User: The target is a tetratricopeptide repeat protein from Clostridioides difficile.

Target sequence: VVYSGKTKKYISESIYQLAITNKLLGNKDEAIKYYKKYINTYTKNDQYYDDSYYELGMLYYDNGDLKNAQQTFYSLRSEVPDSMYNNSKIKEILSEK

Starting antibody Fv, numbered sequentially along each chain: VH: EVQLQQSGAELVKPGASVKLSCTASGFTLTFLRMHWVKQRPEKGLEWIGRIKLGAGDAKYDPKFQDKATITADTSSNTAYLQLSSLTSEDTAVYYCAGSFLLDFDYWGQGTTLTVSS VL: DIQMTQSPASLSASVGETVTITCRASGNVEILLAWYQQKQGKSPQLLVYNTDSLADGVPSRFSGSGSGTQYSLKINSLQPEDFGSYYCQHPSSGGYTFGGGTKLEIK

In silico complex, binder last:
């Protein structure tokens, strides 16, 4: 049982690290894949949940995909309303046309 | 490509329970959120709830909280909808649908449930 | 909890006509409004998301619009394959709400 809890935490941290590493290497499609994996595999009770939402939304935004960026940030606000990522920058992005 | 295959039609008696299934295929399936949607004749679509296949985390519309139980088997990429204490009001087509974010991008073919004496 | 009121409930139109279906929300849904099309005997399919974005493969004769509490789906130059039912949808606090639907029938 303890091994199961440690295994889940290790795997979730590894998925987040794969996303960040691919982002830093400029592998945008792979980074998006792993951030999507995180938010659909884990919950707001997991360490990098809102971080993964934020990073995913910014990857879409920086790539010029305004529609997916906005949908990602709306979803973040709905699922984690008290996230510190729901800030003035995100509000500006949600208001763009 | 993700495909959703639902179990076959069911004919059951009032008071019984039934368990419907929806199996997803494609290499991204563990990342899918699976939704259940009810459609009665002459009625619209009603969202029942959803589960994350990877997490097994279920959420429900309050109307269905005491009627429906959504579970998943991640090893077979299958979501289940169990309906209890069946009445004629449960006679409907039940769809599973899949999403990565907010929109239901994938739909199963529907399962007809008939509750009849 | 946001309620979605769709109008009309049914609509008869001829091939080549332009029709508009409306969806009214009981509260501000911002841009989070989707439209689904369900052809007779088939599963629903995503048509429009984020108010005015067409899903892949959707013809440009479909367009969505709206803001706040008022939203519309417009179908220009109806084709035979456009007849069926249309549903608006909004994702709210942990769930989803569908409109009551609009059945589009051939005149």
């Amino acid at each position: 049982v303890v091994y199961s809890g440690k295994t889940k935490k290790y795997i979730s941290e590894s998925i987040y690290q794969l996303a960040i590493t691919n982002k830093l290497l400029g592998n945008k499609d792979e980074a998006i894949k792993y951030y999507k994996k995180y938010i659909n595999t884990y919950t707001k009770n997991d360490q990098y949940y809102d971080d993964s939402y934020y990073e995913l939304g910014m990857l879409y935004y920086d790539n010029g995909d305004l529609k997916n960026a906005q949908q990602t940030f709306y979803s973040l606000r709905s699922e984690v309303p008290d996230s510190m990522y729901n800030n003035s920058k995100i509000k500006e992005i949600l208001s763009e046309k | 490509e993700v495909q959703l295959q639902q179990s076959g039609a069911e004919l059951v008696k009032p008071g019984a329970s039934v368990k419907l299934s929806c199996t997803a295929s494609g290499f991204t399936l563990t990342f899918l959120r699976m939704h259940w949607v009810k459609q009665r004749p002459e009625k619209g679509l009603e969202w029942i709830g959803r589960i994350k296949l990877g997490a097994g985390d279920a959420k429900y519309d309050p109307k269905f909280q005491d009627k429906a139980t959504i579970t998943a088997d991640t090893s077979s990429n299958t979501a289940y909808l169990q309906l209890s204490s069946l009445t004629s009001e449960d006679t409907a087509v039940y769809y599973c649908a899949g999403s990565f974010l907010l929109d239901f991008d994938y739909w199963g073919q529907g399962t007809t449930l008939t509750v009849s004496s | 909890d946001i309620q979605m009121t769709q109008s009309p409930a049914s609509l008869s139109a001829s091939v080549g006509e332009t029709v508009t279906i409306t969806c009214r929300a009981s509260g501000n849904v911002e841009i989070l409004l989707a439209w689904y099309q369900q052809k007779q005997g088939k599963s629903p399919q995503l048509l429009v998301y984020n108010t005015d974005s067409l899903a892949d493969g959707v013809p440009s004769r479909f367009s969505g619009s709206g803001s706040g509490t008022q939203y519309s789906l417009k179908i220009n130059s109806l084709q035979p394959e456009d007849f069926g039912s249309y549903y608006c949808q909004h994702p709210s606090s942990g769930g989803y709400t569908f409109g009551g639907g609009t059945k589009l029938e051939i005149k």

All structures and binding effects here are computed, and none is measured.

What do light-chain Ser93Pro and Gly94Leu do together?

Expert: Computed binding goes up, and this candidate becomes the template. Both CDR-L3 positions originally just graze the target's Ser78. Leu94 still does, but Pro93 rests against Ser75, Ser78 and Glu79. Its ring may supply packing and stiffen the loop, though neither edit is tested alone.

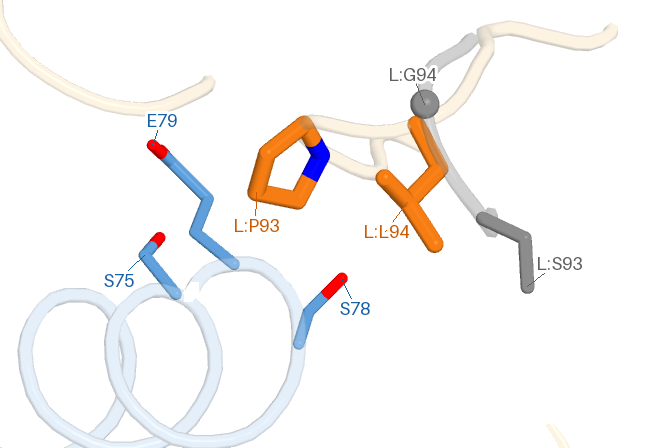
Light-chain Ser93Pro and Gly94Leu by target Ser75, Ser78 and Glu79, with the old binder overlaid on the new pose; old side chains are gray, new ones orange and target residues blue. These views use one predicted model apiece and draw its polar contacts as dashes; the text counts only contacts that most of the models share.

User: What about heavy-chain Ser99Asp with Asp103Phe?

Expert: Predicted binding is much weaker, so the template stays. In CDR-H3, position 99 has no stable contact either way, while Phe103 cannot make the aspartate's hydrogen bond to target Gln71. Heavy-chain contacts with target Thr41 and Thr43 also disappear. Either edit could be responsible.

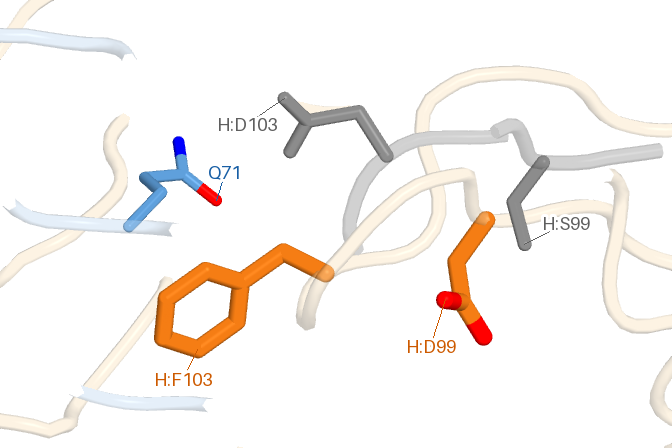
Heavy-chain Ser99Asp and Asp103Phe, with target Gln71.

User: And light-chain Leu32Met?

Expert: It is predicted to be beneficial and is carried forward. In CDR-L1, leucine packs against target Tyr74, whereas methionine reaches Gln70 and Gln71 as well. A longer, flexible side chain seems to fit this helix face better, even though light-chain Ile31 loses touch with Tyr74.

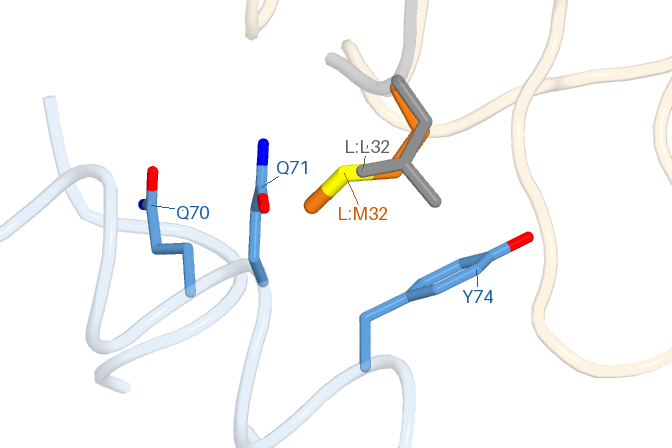
Light-chain Leu32Met, with target Gln70, Gln71 and Tyr74.

User: How do heavy-chain Leu29Val and Phe31Asp fare?

Expert: The pair is predicted to be neutral and is not kept. In CDR-H1, the shorter Val29 gives up leucine's contact with target Lys33, and Asp31 replaces aromatic packing on Lys37 with a salt bridge.

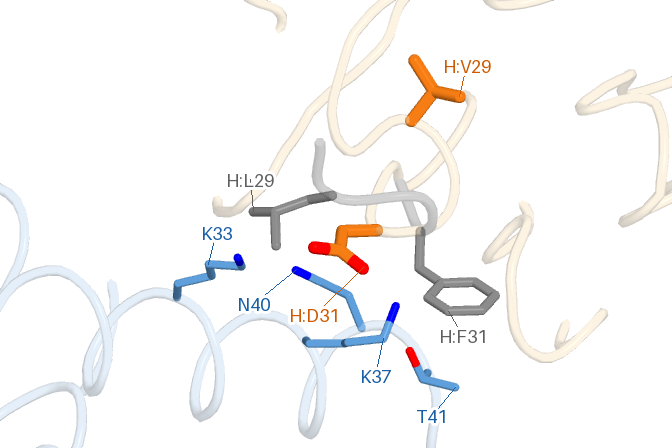
Heavy-chain Leu29Val and Phe31Asp, with target Lys33, Lys37, Asn40 and Thr41.

User: What happens with heavy-chain Leu32Val?

Expert: Computed binding hardly moves, leaving the template unchanged. This CDR-H1 leucine has no lasting target contact, and valine only brushes Asn40, so little appears to be at stake.

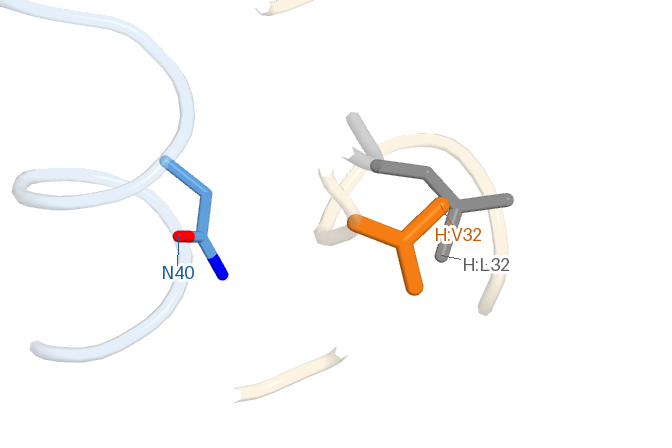
Heavy-chain Leu32Val, with target Asn40.

User: And heavy-chain Phe31Asp alone?

Expert: It is predicted to be harmless, but is not adopted. Aspartate keeps the packing on target Lys37, adding a salt bridge to it and a backbone hydrogen bond to Asn40. The charge pairing may only repay the cost of shedding water and losing the ring.

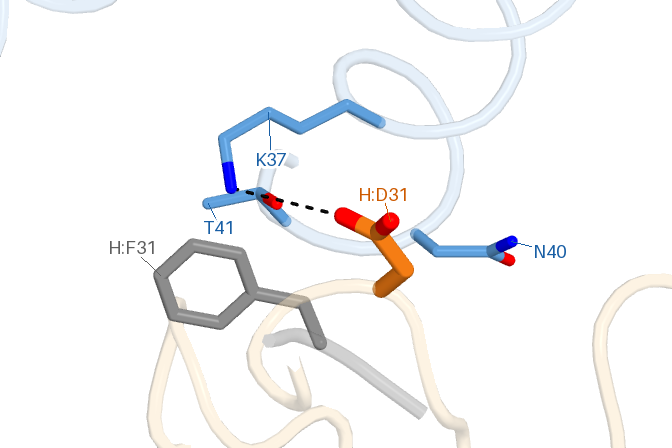
Heavy-chain Phe31Asp, with target Lys37, Asn40 and Thr41.

User: What does heavy-chain Asp103Glu do?

Expert: Predicted binding is about the same, and Asp103 stays. The longer acid still hydrogen-bonds to target Gln71, which may explain the tolerance, although heavy-chain Leu102 loses its backbone bond to that residue.

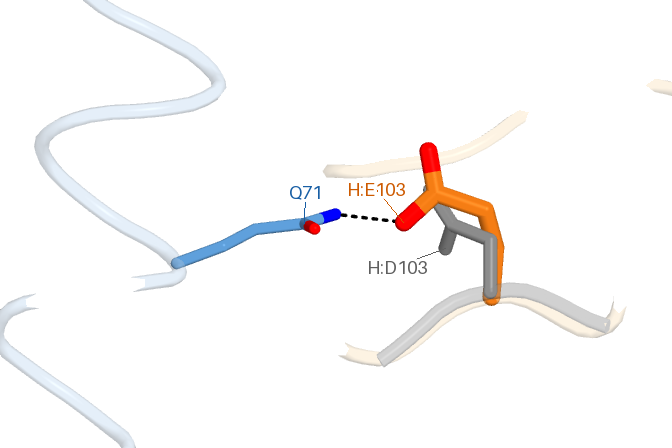
Heavy-chain Asp103Glu, with target Gln71.

User: How about heavy-chain Ala55Ser with light-chain Leu94Gly?

Expert: By the model, this candidate is about as likely to bind, so the template stands. In CDR-H2, alanine skims target Thr41, Tyr42 and Thr43, while serine packs on Thr41 and hydrogen-bonds to its backbone. Gly94 loses the template's contact with Ser78, and light-chain Pro93 loses its packing on Ser75, Ser78 and Glu79. Gains and losses may cancel.

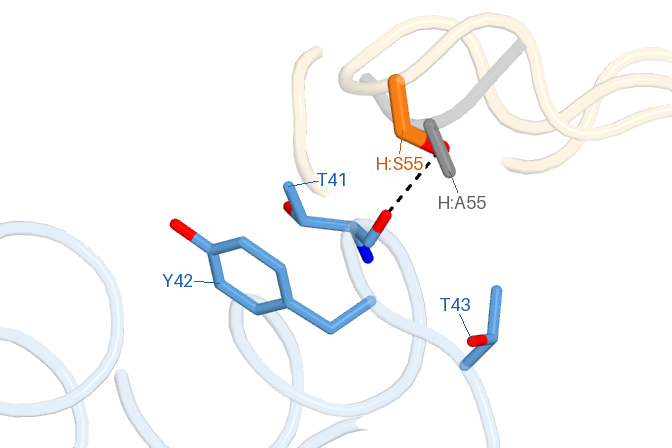
Heavy-chain Ala55Ser, with target Thr41, Tyr42 and Thr43.

User: What about heavy-chain Leu102Ser?

Expert: Computed binding goes down, and leucine is retained. This CDR-H3 position still touches target Gln71 but loses its backbone hydrogen bond there. Heavy-chain Phe100 also leaves Lys36, and light-chain Met32 leaves Gln70, suggesting that leucine's bulk helps seat the surrounding loops.

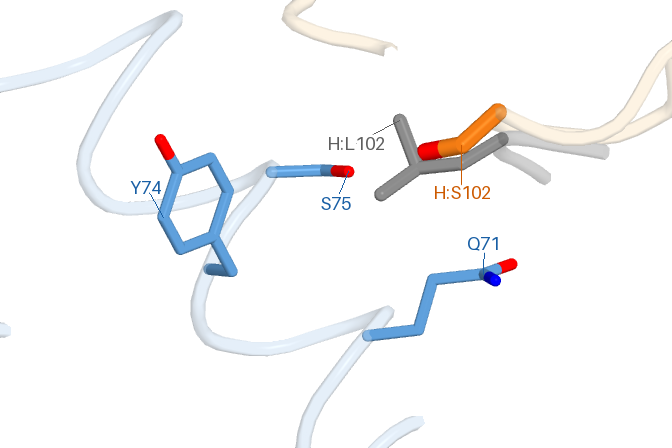
Heavy-chain Leu102Ser, with target Gln71, Tyr74 and Ser75.

User: And heavy-chain Leu102Phe?

Expert: That is predicted to be strongly deleterious and is dropped. The ring packs on target Gln71, again without the backbone bond. Heavy-chain Phe100 gains contacts, but heavy-chain Leu101 loses Asn68 and Arg33 loses its bond to the Ile39 backbone. With both smaller and larger residues faring worse, leucine's shape probably matters.

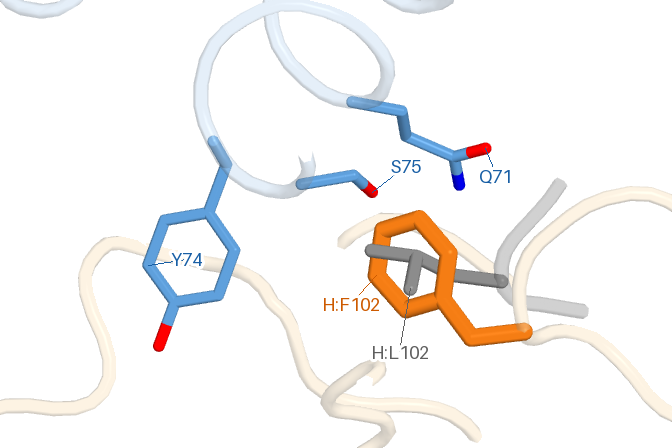
Heavy-chain Leu102Phe, with target Gln71, Tyr74 and Ser75.

User: What comes of heavy-chain Leu29Ile?

Expert: Predicted binding is essentially unchanged, as is the template. Like valine, isoleucine loses the packing on target Lys33, so that contact looks dispensable.

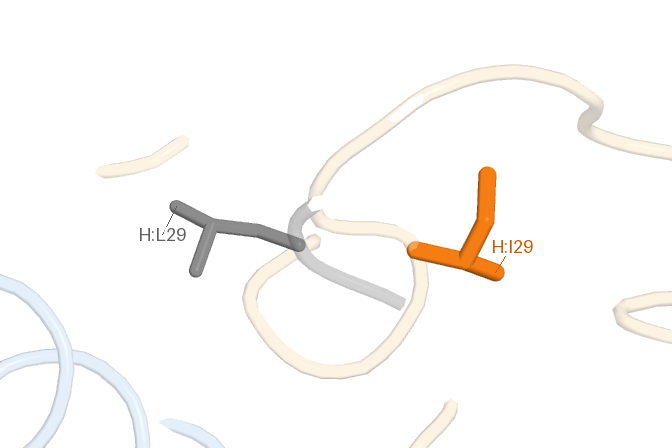
Heavy-chain Leu29Ile, with the old binder overlaid on the new pose and no target residue near enough to draw.

User: How do light-chain Asp52Trp and Ser53Glu compare?

Expert: Together they are predicted to be neutral, and neither is kept. In CDR-L2, Trp52 trades a salt bridge with target Lys67 for packing on Lys97. Glu53 still lies against Lys67 but lacks serine's hydrogen bond. Those polar links appear replaceable, at least in this combination.

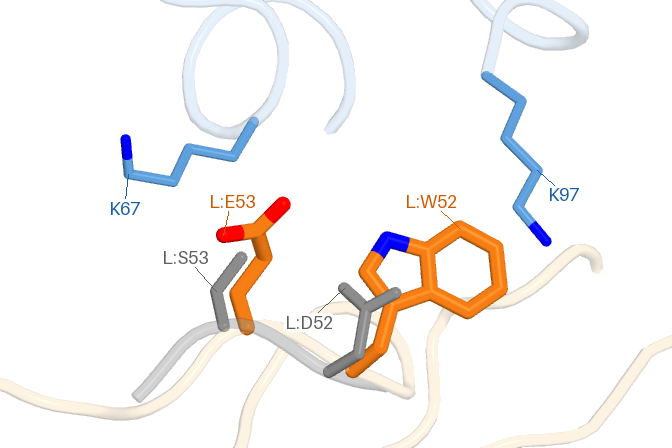
Light-chain Asp52Trp and Ser53Glu, with target Lys67 and Lys97.

User: What about heavy-chain Phe100Ser with light-chain Leu94Gln?

Expert: Computed binding holds level, and the template remains. Ser100 preserves the packing on target Lys36 and the backbone bond to Asn40, and adds a hydrogen bond to Lys36. Gln94 hydrogen-bonds to Ser78 where leucine packed. Both sites seem to accept polar side chains.

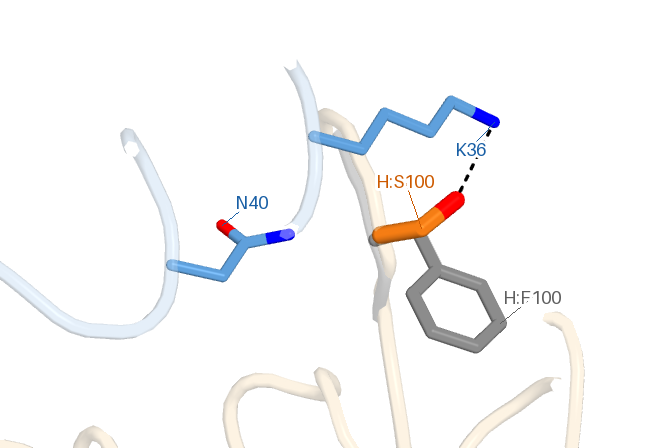
Heavy-chain Phe100Ser, with target Lys36 and Asn40.

User: And heavy-chain Phe31Tyr with Leu102Thr?

Expert: This candidate is less likely to bind, by the model, and is set aside. Tyr31 keeps the packing on target Lys37 and adds a backbone bond to Asn40. Thr102 packs on and hydrogen-bonds to Gln71, but leucine's backbone bond goes, along with neighboring contacts to Lys36, Asn68 and Gln70. The resemblance to Leu102Ser points toward position 102, without isolating it.

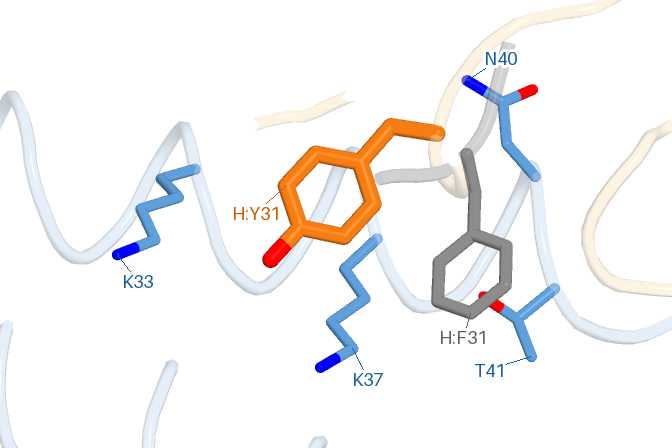
Heavy-chain Phe31Tyr, with target Lys33, Lys37, Asn40 and Thr41.

User: What do heavy-chain Leu101Trp and light-chain Pro93Ile do?

Expert: They are predicted to be very harmful and are discarded. In the template, Leu101 sits against target Tyr60 and Asn68, and Pro93 against Tyr74, Ser75, Ser78 and Glu79. The edited antibody cannot be placed reliably, so contacts cannot explain the result. Crowding by tryptophan and loss of proline's rigidity are both plausible.

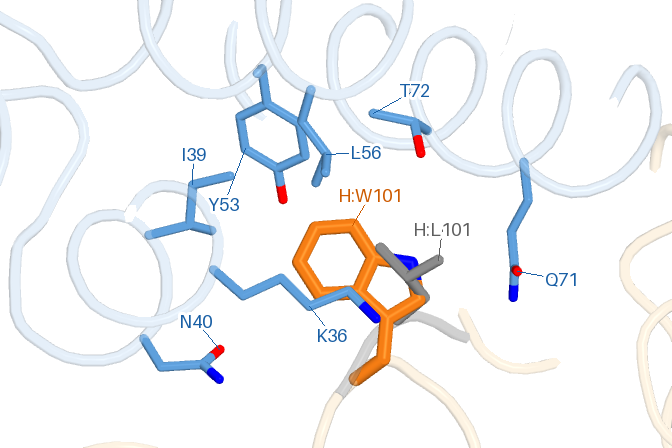
Heavy-chain Leu101Trp, with target residues including Ile39, Tyr53, Leu56 and Gln71.

User: Which design is best overall, and what does this target want?

Expert: The best carries light-chain Ser93Pro, Gly94Leu and Leu32Met, and its predicted binding is much stronger than the starting antibody's.

Final sequence: VH: EVQLQQSGAELVKPGASVKLSCTASGFTLTFLRMHWVKQRPEKGLEWIGRIKLGAGDAKYDPKFQDKATITADTSSNTAYLQLSSLTSEDTAVYYCAGSFLLDFDYWGQGTTLTVSS VL: DIQMTQSPASLSASVGETVTITCRASGNVEIMLAWYQQKQGKSPQLLVYNTDSLADGVPSRFSGSGSGTQYSLKINSLQPEDFGSYYCQHPSPLGYTFGGGTKLEIK

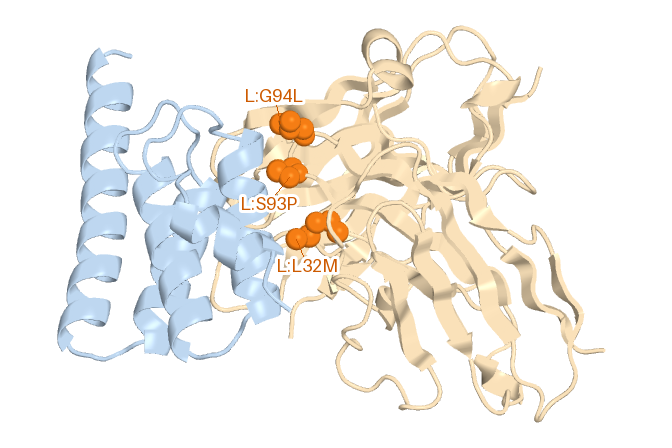
The final complex, with the target pale blue, the binder pale orange and side chains that differ from the start as orange spheres.

The predictions favor close, mostly nonpolar packing along the target's Gln70 to Glu79 stretch: methionine at light-chain 32, proline at light-chain 93 (introduced with the more replaceable Leu94), and leucine at heavy-chain 102. An acid of either length at heavy-chain 103 pairs with Gln71.

Heavy-chain Arg33 and Lys52 hydrogen-bond around target Ile39 and Tyr49, and Arg33 and light-chain Glu30 form salt bridges with Glu79 and Arg77, respectively. None of these is edited, so their importance is inferred from contacts alone.

Heavy-chain 29, 31, 32, 55 and 100 and light-chain 52 and 53 tolerate change, but new polar bonds there bring no predicted gain. The predictions argue against shrinking or enlarging heavy-chain Leu102, and against new aromatics at heavy-chain 101 and 103, though those last two appear only alongside other edits.